The starting design is a 93-residue minibinder that lays helices 1 and 3 against a helical face of its target, an ATPase/histidine kinase/DNA gyrase B/HSP90 domain protein from Rhodococcus hoagii.

Target sequence: MSRQLRQRPTDDALSLTGIRAIPTELAPARASLTSYMHGLGLPAVQAQDAVLAGYEAMANSVEHAYPPGGAGTFDLHATRGHDGVVTVTITDHGTWKDTGTQPHAKRGRGLQLMKACSDHAEVHRGHDGTRVRLQWSPRVAA

Starting design: MTKKERRFFIDLLEFFIDNMAARKEAEGGKSSARDYAILVLGVAVMFLKDKGINNVSDEKLDKIFDALLEIKKSAKNDEKLKEAVEKLEEILS

On binder helix 1, L12, F15 and F16 cover the target's L52 and L113, while N19 hydrogen-bonds to target Q48 and D49. On helix 3, D62 and F65 engage target R109, L69 rests on target Q112 and L113, and K72 forms a salt bridge with target D49.

All structures and outcomes are computed: a prediction, not an assay, decides each comparison. Each variant is made from the parent, the best design so far, and its substitutions are kept only if it does better.

## Variant 1

Problem: Evaluate how A22I with D66Q affects the starting design.

Solution: The variant probably outperforms it and becomes the parent. Where A22 only grazes target A44, V45 and Q48, the larger isoleucine packs against them. On helix 3, Q66 adds a hydrogen bond to target Q112. Either change could account for the gain.

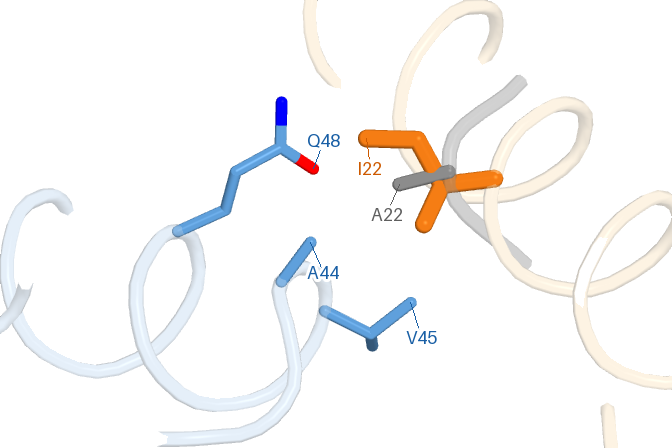
A22I beside target A44, V45 and Q48, with the old side chain gray, the new one orange and target residues blue. The close-ups each come from a single predicted structure, whose polar contacts are dashed; a bond that most other predictions lack is treated as absent in the text.

## Variant 2

Problem: Do F65R and L69A compromise recognition of the target?

Solution: Yes, predicted recognition is severely compromised. In the parent, F65 and L69 cover target R109, Q112 and L113; the variant cannot be placed reliably. Putting a positive charge beside R109 while removing hydrophobic bulk plausibly undoes this patch.

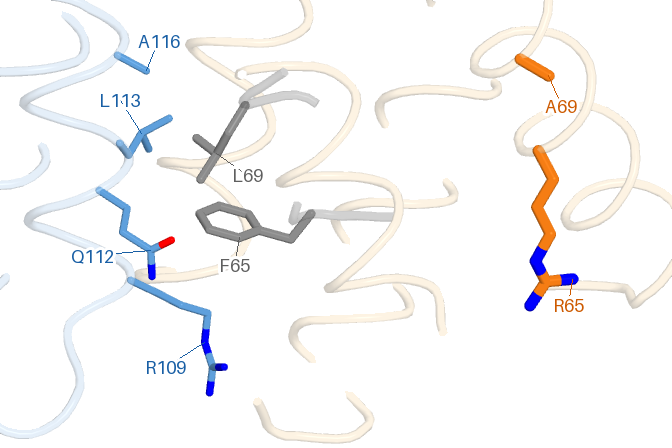
F65R and L69A laid onto the parent's pose, near target R109, Q112 and L113.

## Variant 3

Problem: Is F15R with N19A deleterious to binding?

Solution: Yes, it is predicted to be deleterious. The binder's R15 still reaches target L52 but brings its charge close to target R30, and A19 gives up the hydrogen bonds to target Q48 and D49. Repulsion, lost contact or both may be responsible.

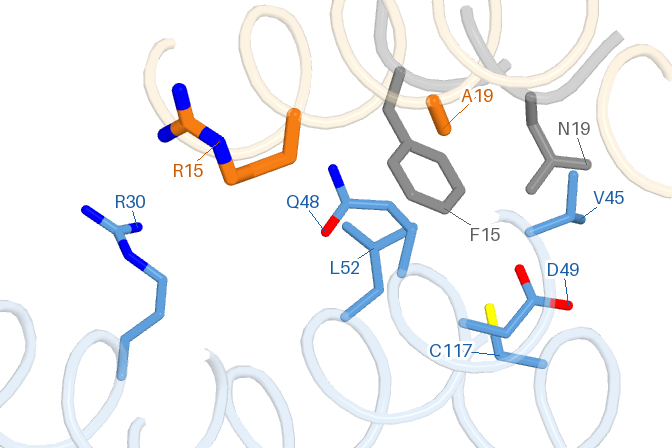
F15R and N19A among target R30, Q48, D49 and L52.

## Variant 4

Problem: Is the variant with F65A and L69F going to bind worse?

Solution: Yes, it is expected to bind far worse, and no dependable pose emerges. A ring at position 69 apparently cannot replace the one lost a helical turn away, beside target R109, and may itself fit poorly against target L113.

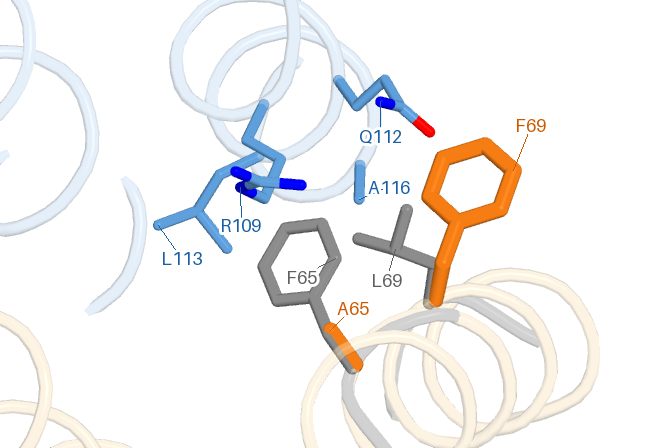
F65A and L69F superimposed on the parent's pose, with target R109, Q112 and L113.

## Variant 5

Problem: True or false: K4V with Q66M costs the binder some of its binding.

Solution: True; predicted binding falls. Valine keeps the lysine's contact with target E63 but lacks its complementary charge. Methionine loses the hydrogen bond to target Q112 and offers little packing in return. Binder L12 also leaves target L113, so the cause is hard to assign.

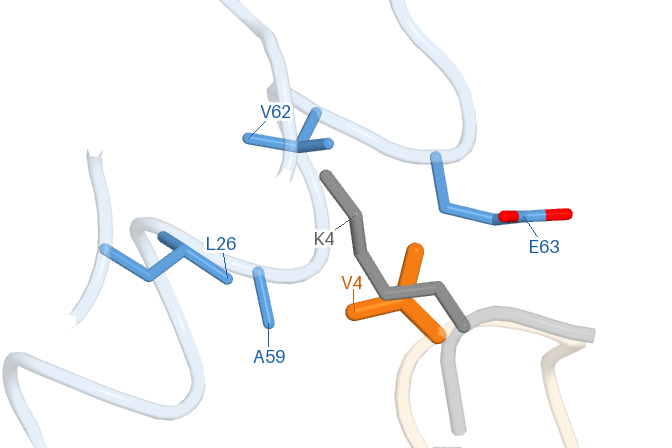
K4V near target V62 and E63, with the parent laid onto the new pose.

## Variant 6

Problem: With F15M and D62E, would the binder hold the target more firmly?

Solution: No, its modelled hold is about as firm as before. F15 lies against target Q48 and L52, whereas flexible methionine spreads over R30, V51, L52 and Y55. Binder E62 preserves the salt bridge to target R109. Both sites seem to tolerate a chemically similar replacement.

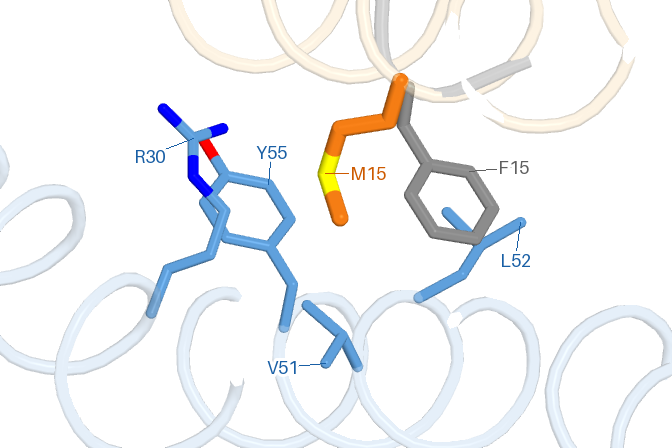
F15M among target R30, V51, L52 and Y55, with the parent laid onto the new pose.

## Variant 7

Problem: Evaluate E5K with I22L against the parent.

Solution: The variant probably underperforms it by a wide margin. Position 5 trades a salt bridge with target R109 for one with E56, plus hydrogen bonds to N60 and E63. Binder L22 keeps target Q48 but loses A44 and V45, suggesting that isoleucine's branching fits better. New polar contacts need not add up to a better design.

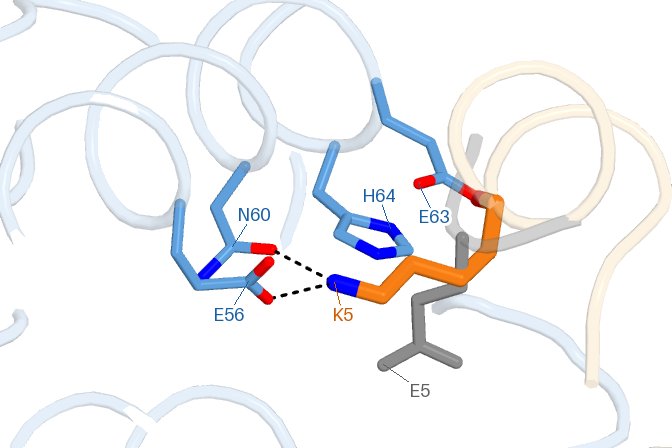
E5K near target E56, N60 and E63, with the parent laid onto the new pose.

## Variant 8

Problem: Does F65Y with L69H compromise recognition?

Solution: Yes, computed recognition drops sharply. With no trustworthy pose, the new contacts are unknown. Both substitutions add polar groups to the surface covering target R109, Q112 and L113, where burying them may be costly.

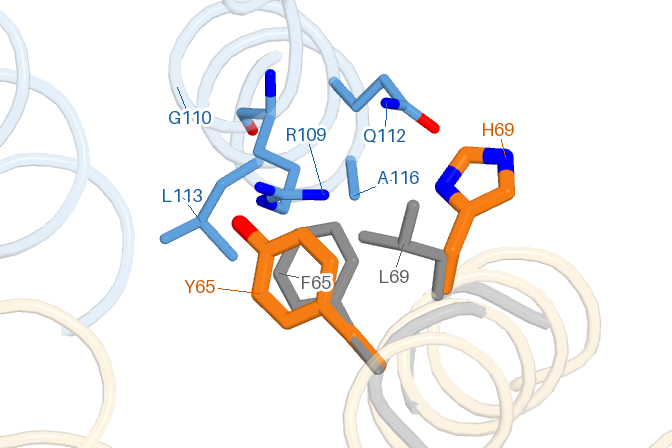
F65Y and L69H laid onto the parent's pose, facing target R109, Q112 and L113.

## Variant 9

Problem: Are T2Q and R23Y deleterious to binding?

Solution: Yes, the prediction finds them deleterious. Position 2, in a binder loop, makes no lasting contact either way, and tyrosine rests on target V45 as arginine does. These local contacts do not explain the result, though elsewhere binder E5 loses its salt bridge to target R109.

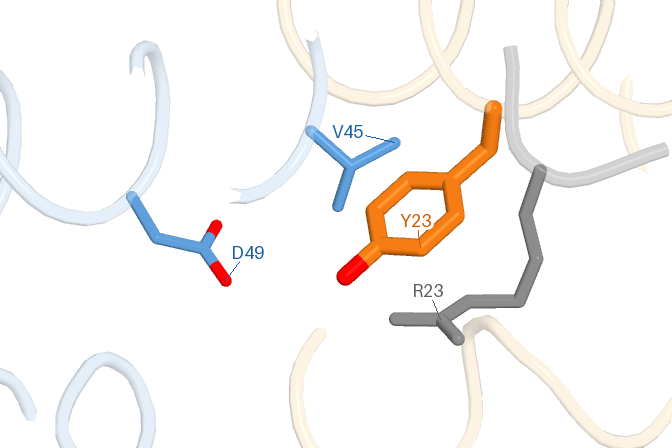
R23Y beside target V45 and D49.

## Variant 10

Problem: Is the variant carrying N19H and F65Y going to bind worse?

Solution: Yes, it is predicted to bind worse. H19 meets target V45 instead of hydrogen-bonding to Q48 and D49. Y65 stays on target R109 and hydrogen-bonds to its backbone, but leaves Q112. Since a pose survives with tyrosine here, L69H is the likelier source of the disruption in variant 8.

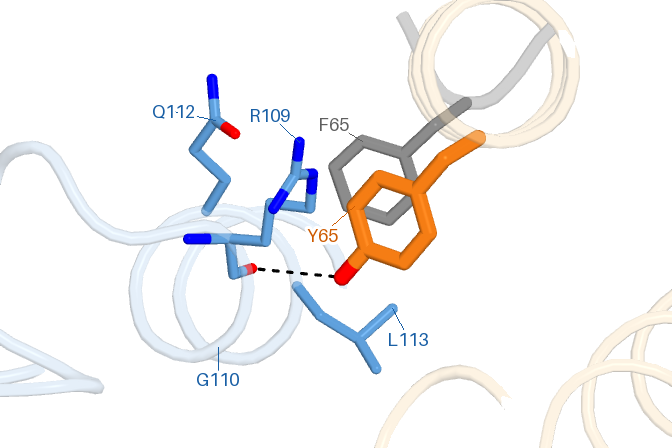
F65Y with target R109, G110, Q112 and L113.

## Variant 11

Problem: True or false: F15W with D18T costs some binding.

Solution: False; predicted binding stays about the same. Tryptophan keeps the packing against target Q48 and L52 and adds hydrogen bonding with Q48, which T18 also contacts more fully than aspartate does. There seems to be room for a larger ring, but the pair brings no clear benefit.

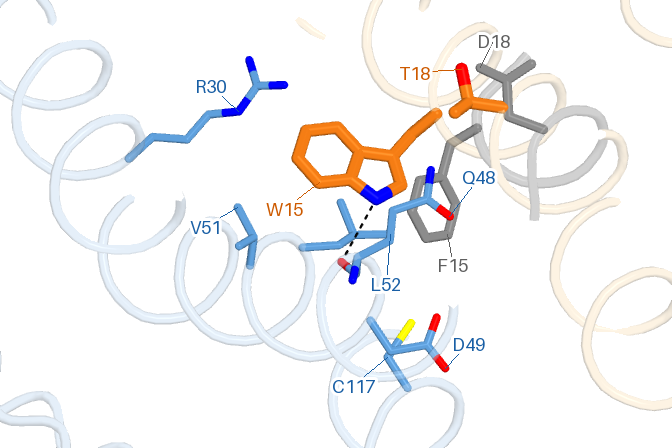
F15W and D18T near target R30, Q48 and L52.

## Variant 12

Problem: Given F15L and Q66D, would the binder hold on more firmly?

Solution: Yes, it is expected to hold more firmly, and this variant becomes the parent. Leucine retains target L52 and reaches R30 and Y55. Position 66 returns to its original aspartate, exchanging the hydrogen bond to target Q112 for a salt bridge with R109. The binder also shifts, bringing its R7 onto target P23, so the gain may reflect the whole rearrangement.

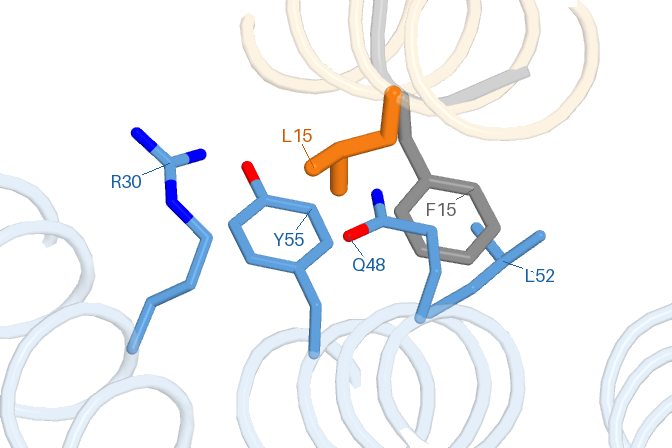
F15L among target R30, Q48, L52 and Y55, with the previous parent laid onto the new pose.

## Variant 13

Problem: Evaluate how L69N with K76R compares with the parent.

Solution: It probably falls far short, and its placement on the target is uncertain. Binder K76 sits in a loop and only brushes target V140, whereas L69 covers target Q112 and L113. Replacing that leucine with a polar amide is the more plausible cause.

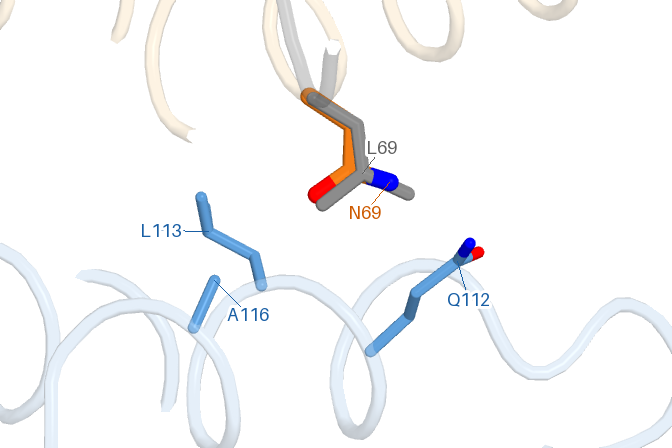
L69N beside target Q112, L113 and A116.

## Variant 14

Problem: Do F8L and N19E compromise recognition?

Solution: No, predicted recognition improves, and both substitutions pass into the parent. F8 spans target P23, L26, Y55, A59 and V62; the smaller leucine sits against A59 and E63, with a backbone hydrogen bond to Y55. Binder L12 gains target Y55 too, so helix 1 may seat better. E19 stays on target Q48 but replaces a hydrogen bond to D49 with a nearby like charge, which does not explain an improvement.

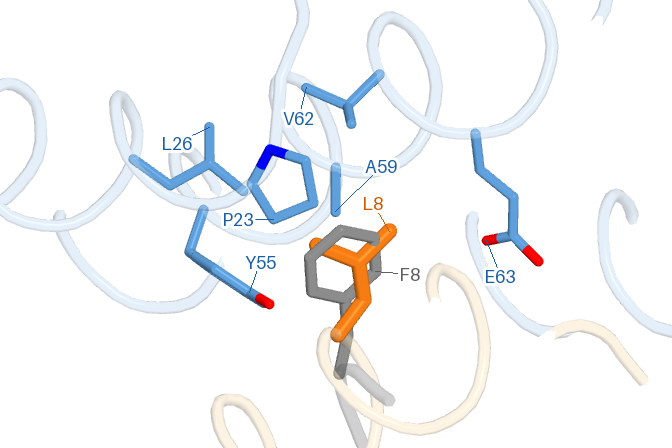
F8L among target P23, L26, Y55, A59, V62 and E63.

## Variant 15

Problem: Is K4V with R23E deleterious to binding?

Solution: Yes, it is computed to be deleterious. Valine keeps target P23 but loses the lysine's hydrogen bond to the backbone of target V62. E23 still touches target V45 but approaches D49, which already has binder E19 nearby. That much negative charge may be unfavorable.

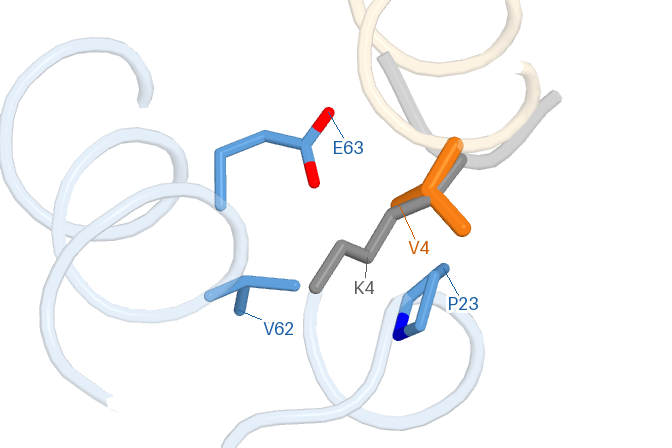
K4V beside target P23, V62 and E63.

## Variant 16

Problem: Is the variant with A26Y and F65D going to bind worse?

Solution: Yes, much worse by prediction. Y26 reaches target A44 and D65 forms a salt bridge with target R109, but the binder moves, and neither its position 65 nor its L12 now covers target L113. A charge pair seems a poor exchange for that hydrophobic packing.

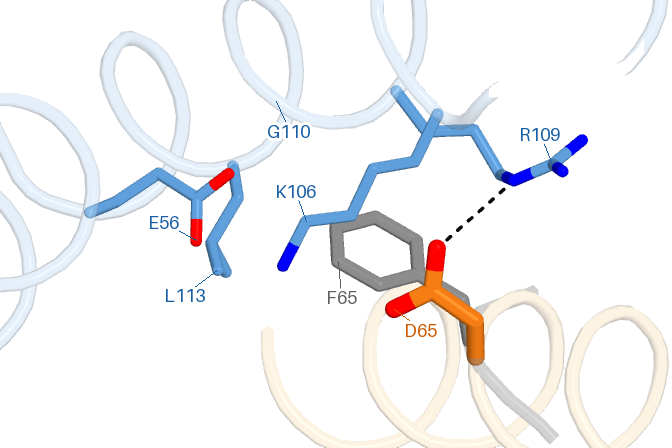
F65D near target K106, R109 and L113.

## Variant 17

Problem: True or false: E5V with D18G costs the binder some binding.

Solution: True; the predicted loss is large. Valine stays against target E63 and removes a like-charge pairing, while position 18 remains marginal to target Q48, so direct contacts explain little. Glycine may destabilize helix 1, and binder L12 again loses target L113.

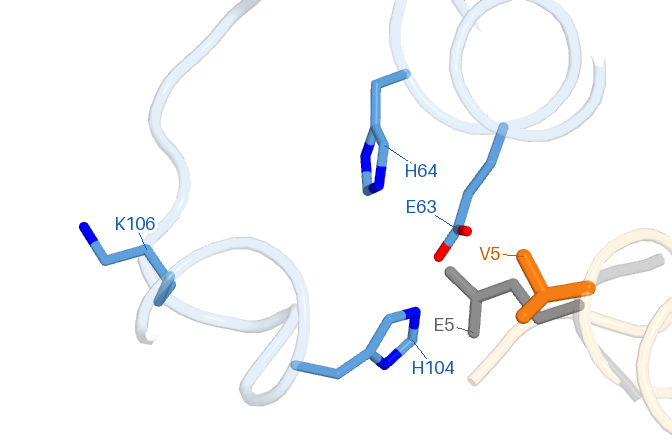
E5V with target E63, H64, H104 and K106.

## Variant 18

Problem: With I22K and D66E, would the binder grip the target more firmly?

Solution: No, its modelled grip is less firm. E66 preserves the packing and salt bridge with target R109, whereas K22 keeps only target Q48. Losing the small hydrophobic patch at target A44 and V45 is the likelier cause, echoing variant 7.

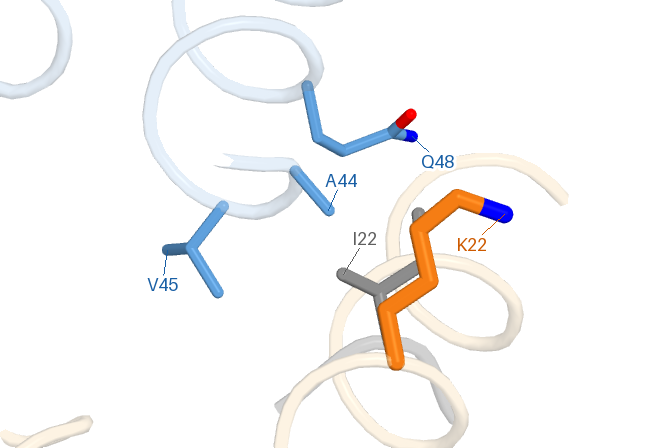
I22K beside target A44, V45 and Q48.

## Variant 19

Problem: Evaluate K72F with K73W against the parent.

Solution: The variant probably underperforms it greatly. F72 contacts target L52, A116 and C117, and W73 settles on A116. However, K72's salt bridge to target D49 disappears, and binder positions 65 and 72 both leave target L113. Binder R23 now pairs with D49, but neither this nor the aromatic bulk appears to compensate.

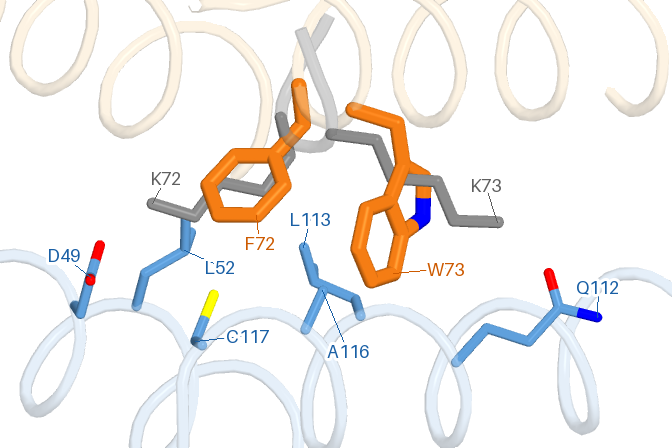
K72F and K73W among target D49, L52, L113, A116 and C117.

## What this target wants

The best design is variant 14, predicted to bind far better than the start. It carries F8L, F15L, N19E and A22I, with position 66 back at aspartate.

Final design: MTKKERRLFIDLLELFIDEMAIRKEAEGGKSSARDYAILVLGVAVMFLKDKGINNVSDEKLDKIFDALLEIKKSAKNDEKLKEAVEKLEEILS

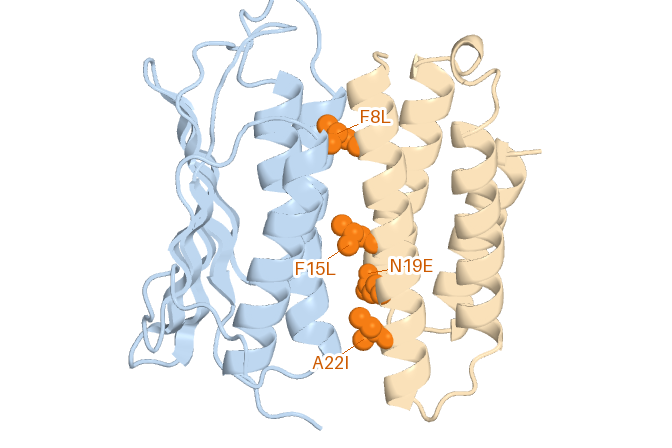
The final complex, with the target pale blue, the binder pale orange and side chains that differ from the start as orange spheres.

Because substitutions come in pairs, preferences at single positions are inferences. The predictions favor a hydrophobic center in which binder L12, F16, F65 and L69 cover target L113. Every variant that alters F65 or L69 fares worse, and none that alters L69 has a reliable pose.

Along helix 1, they favor moderately sized aliphatic side chains: leucine at 8 against target A59, leucine at 15 against target L52 and Y55, and isoleucine at 22 against target A44 and V45. Position 15 also tolerates methionine or an aromatic ring, and position 19 accepts glutamate, at least alongside L8.

Around this center, the predictions favor acidic residues at binder positions 62 and 66 for target R109, lysine at 72 for target D49, and keeping binder K4, E5 and R23. They disfavor small or polar replacements at 65 and 69, positive charge at 15 and 22, aromatic bulk at 72 and 73 together, and possibly glycine within helix 1.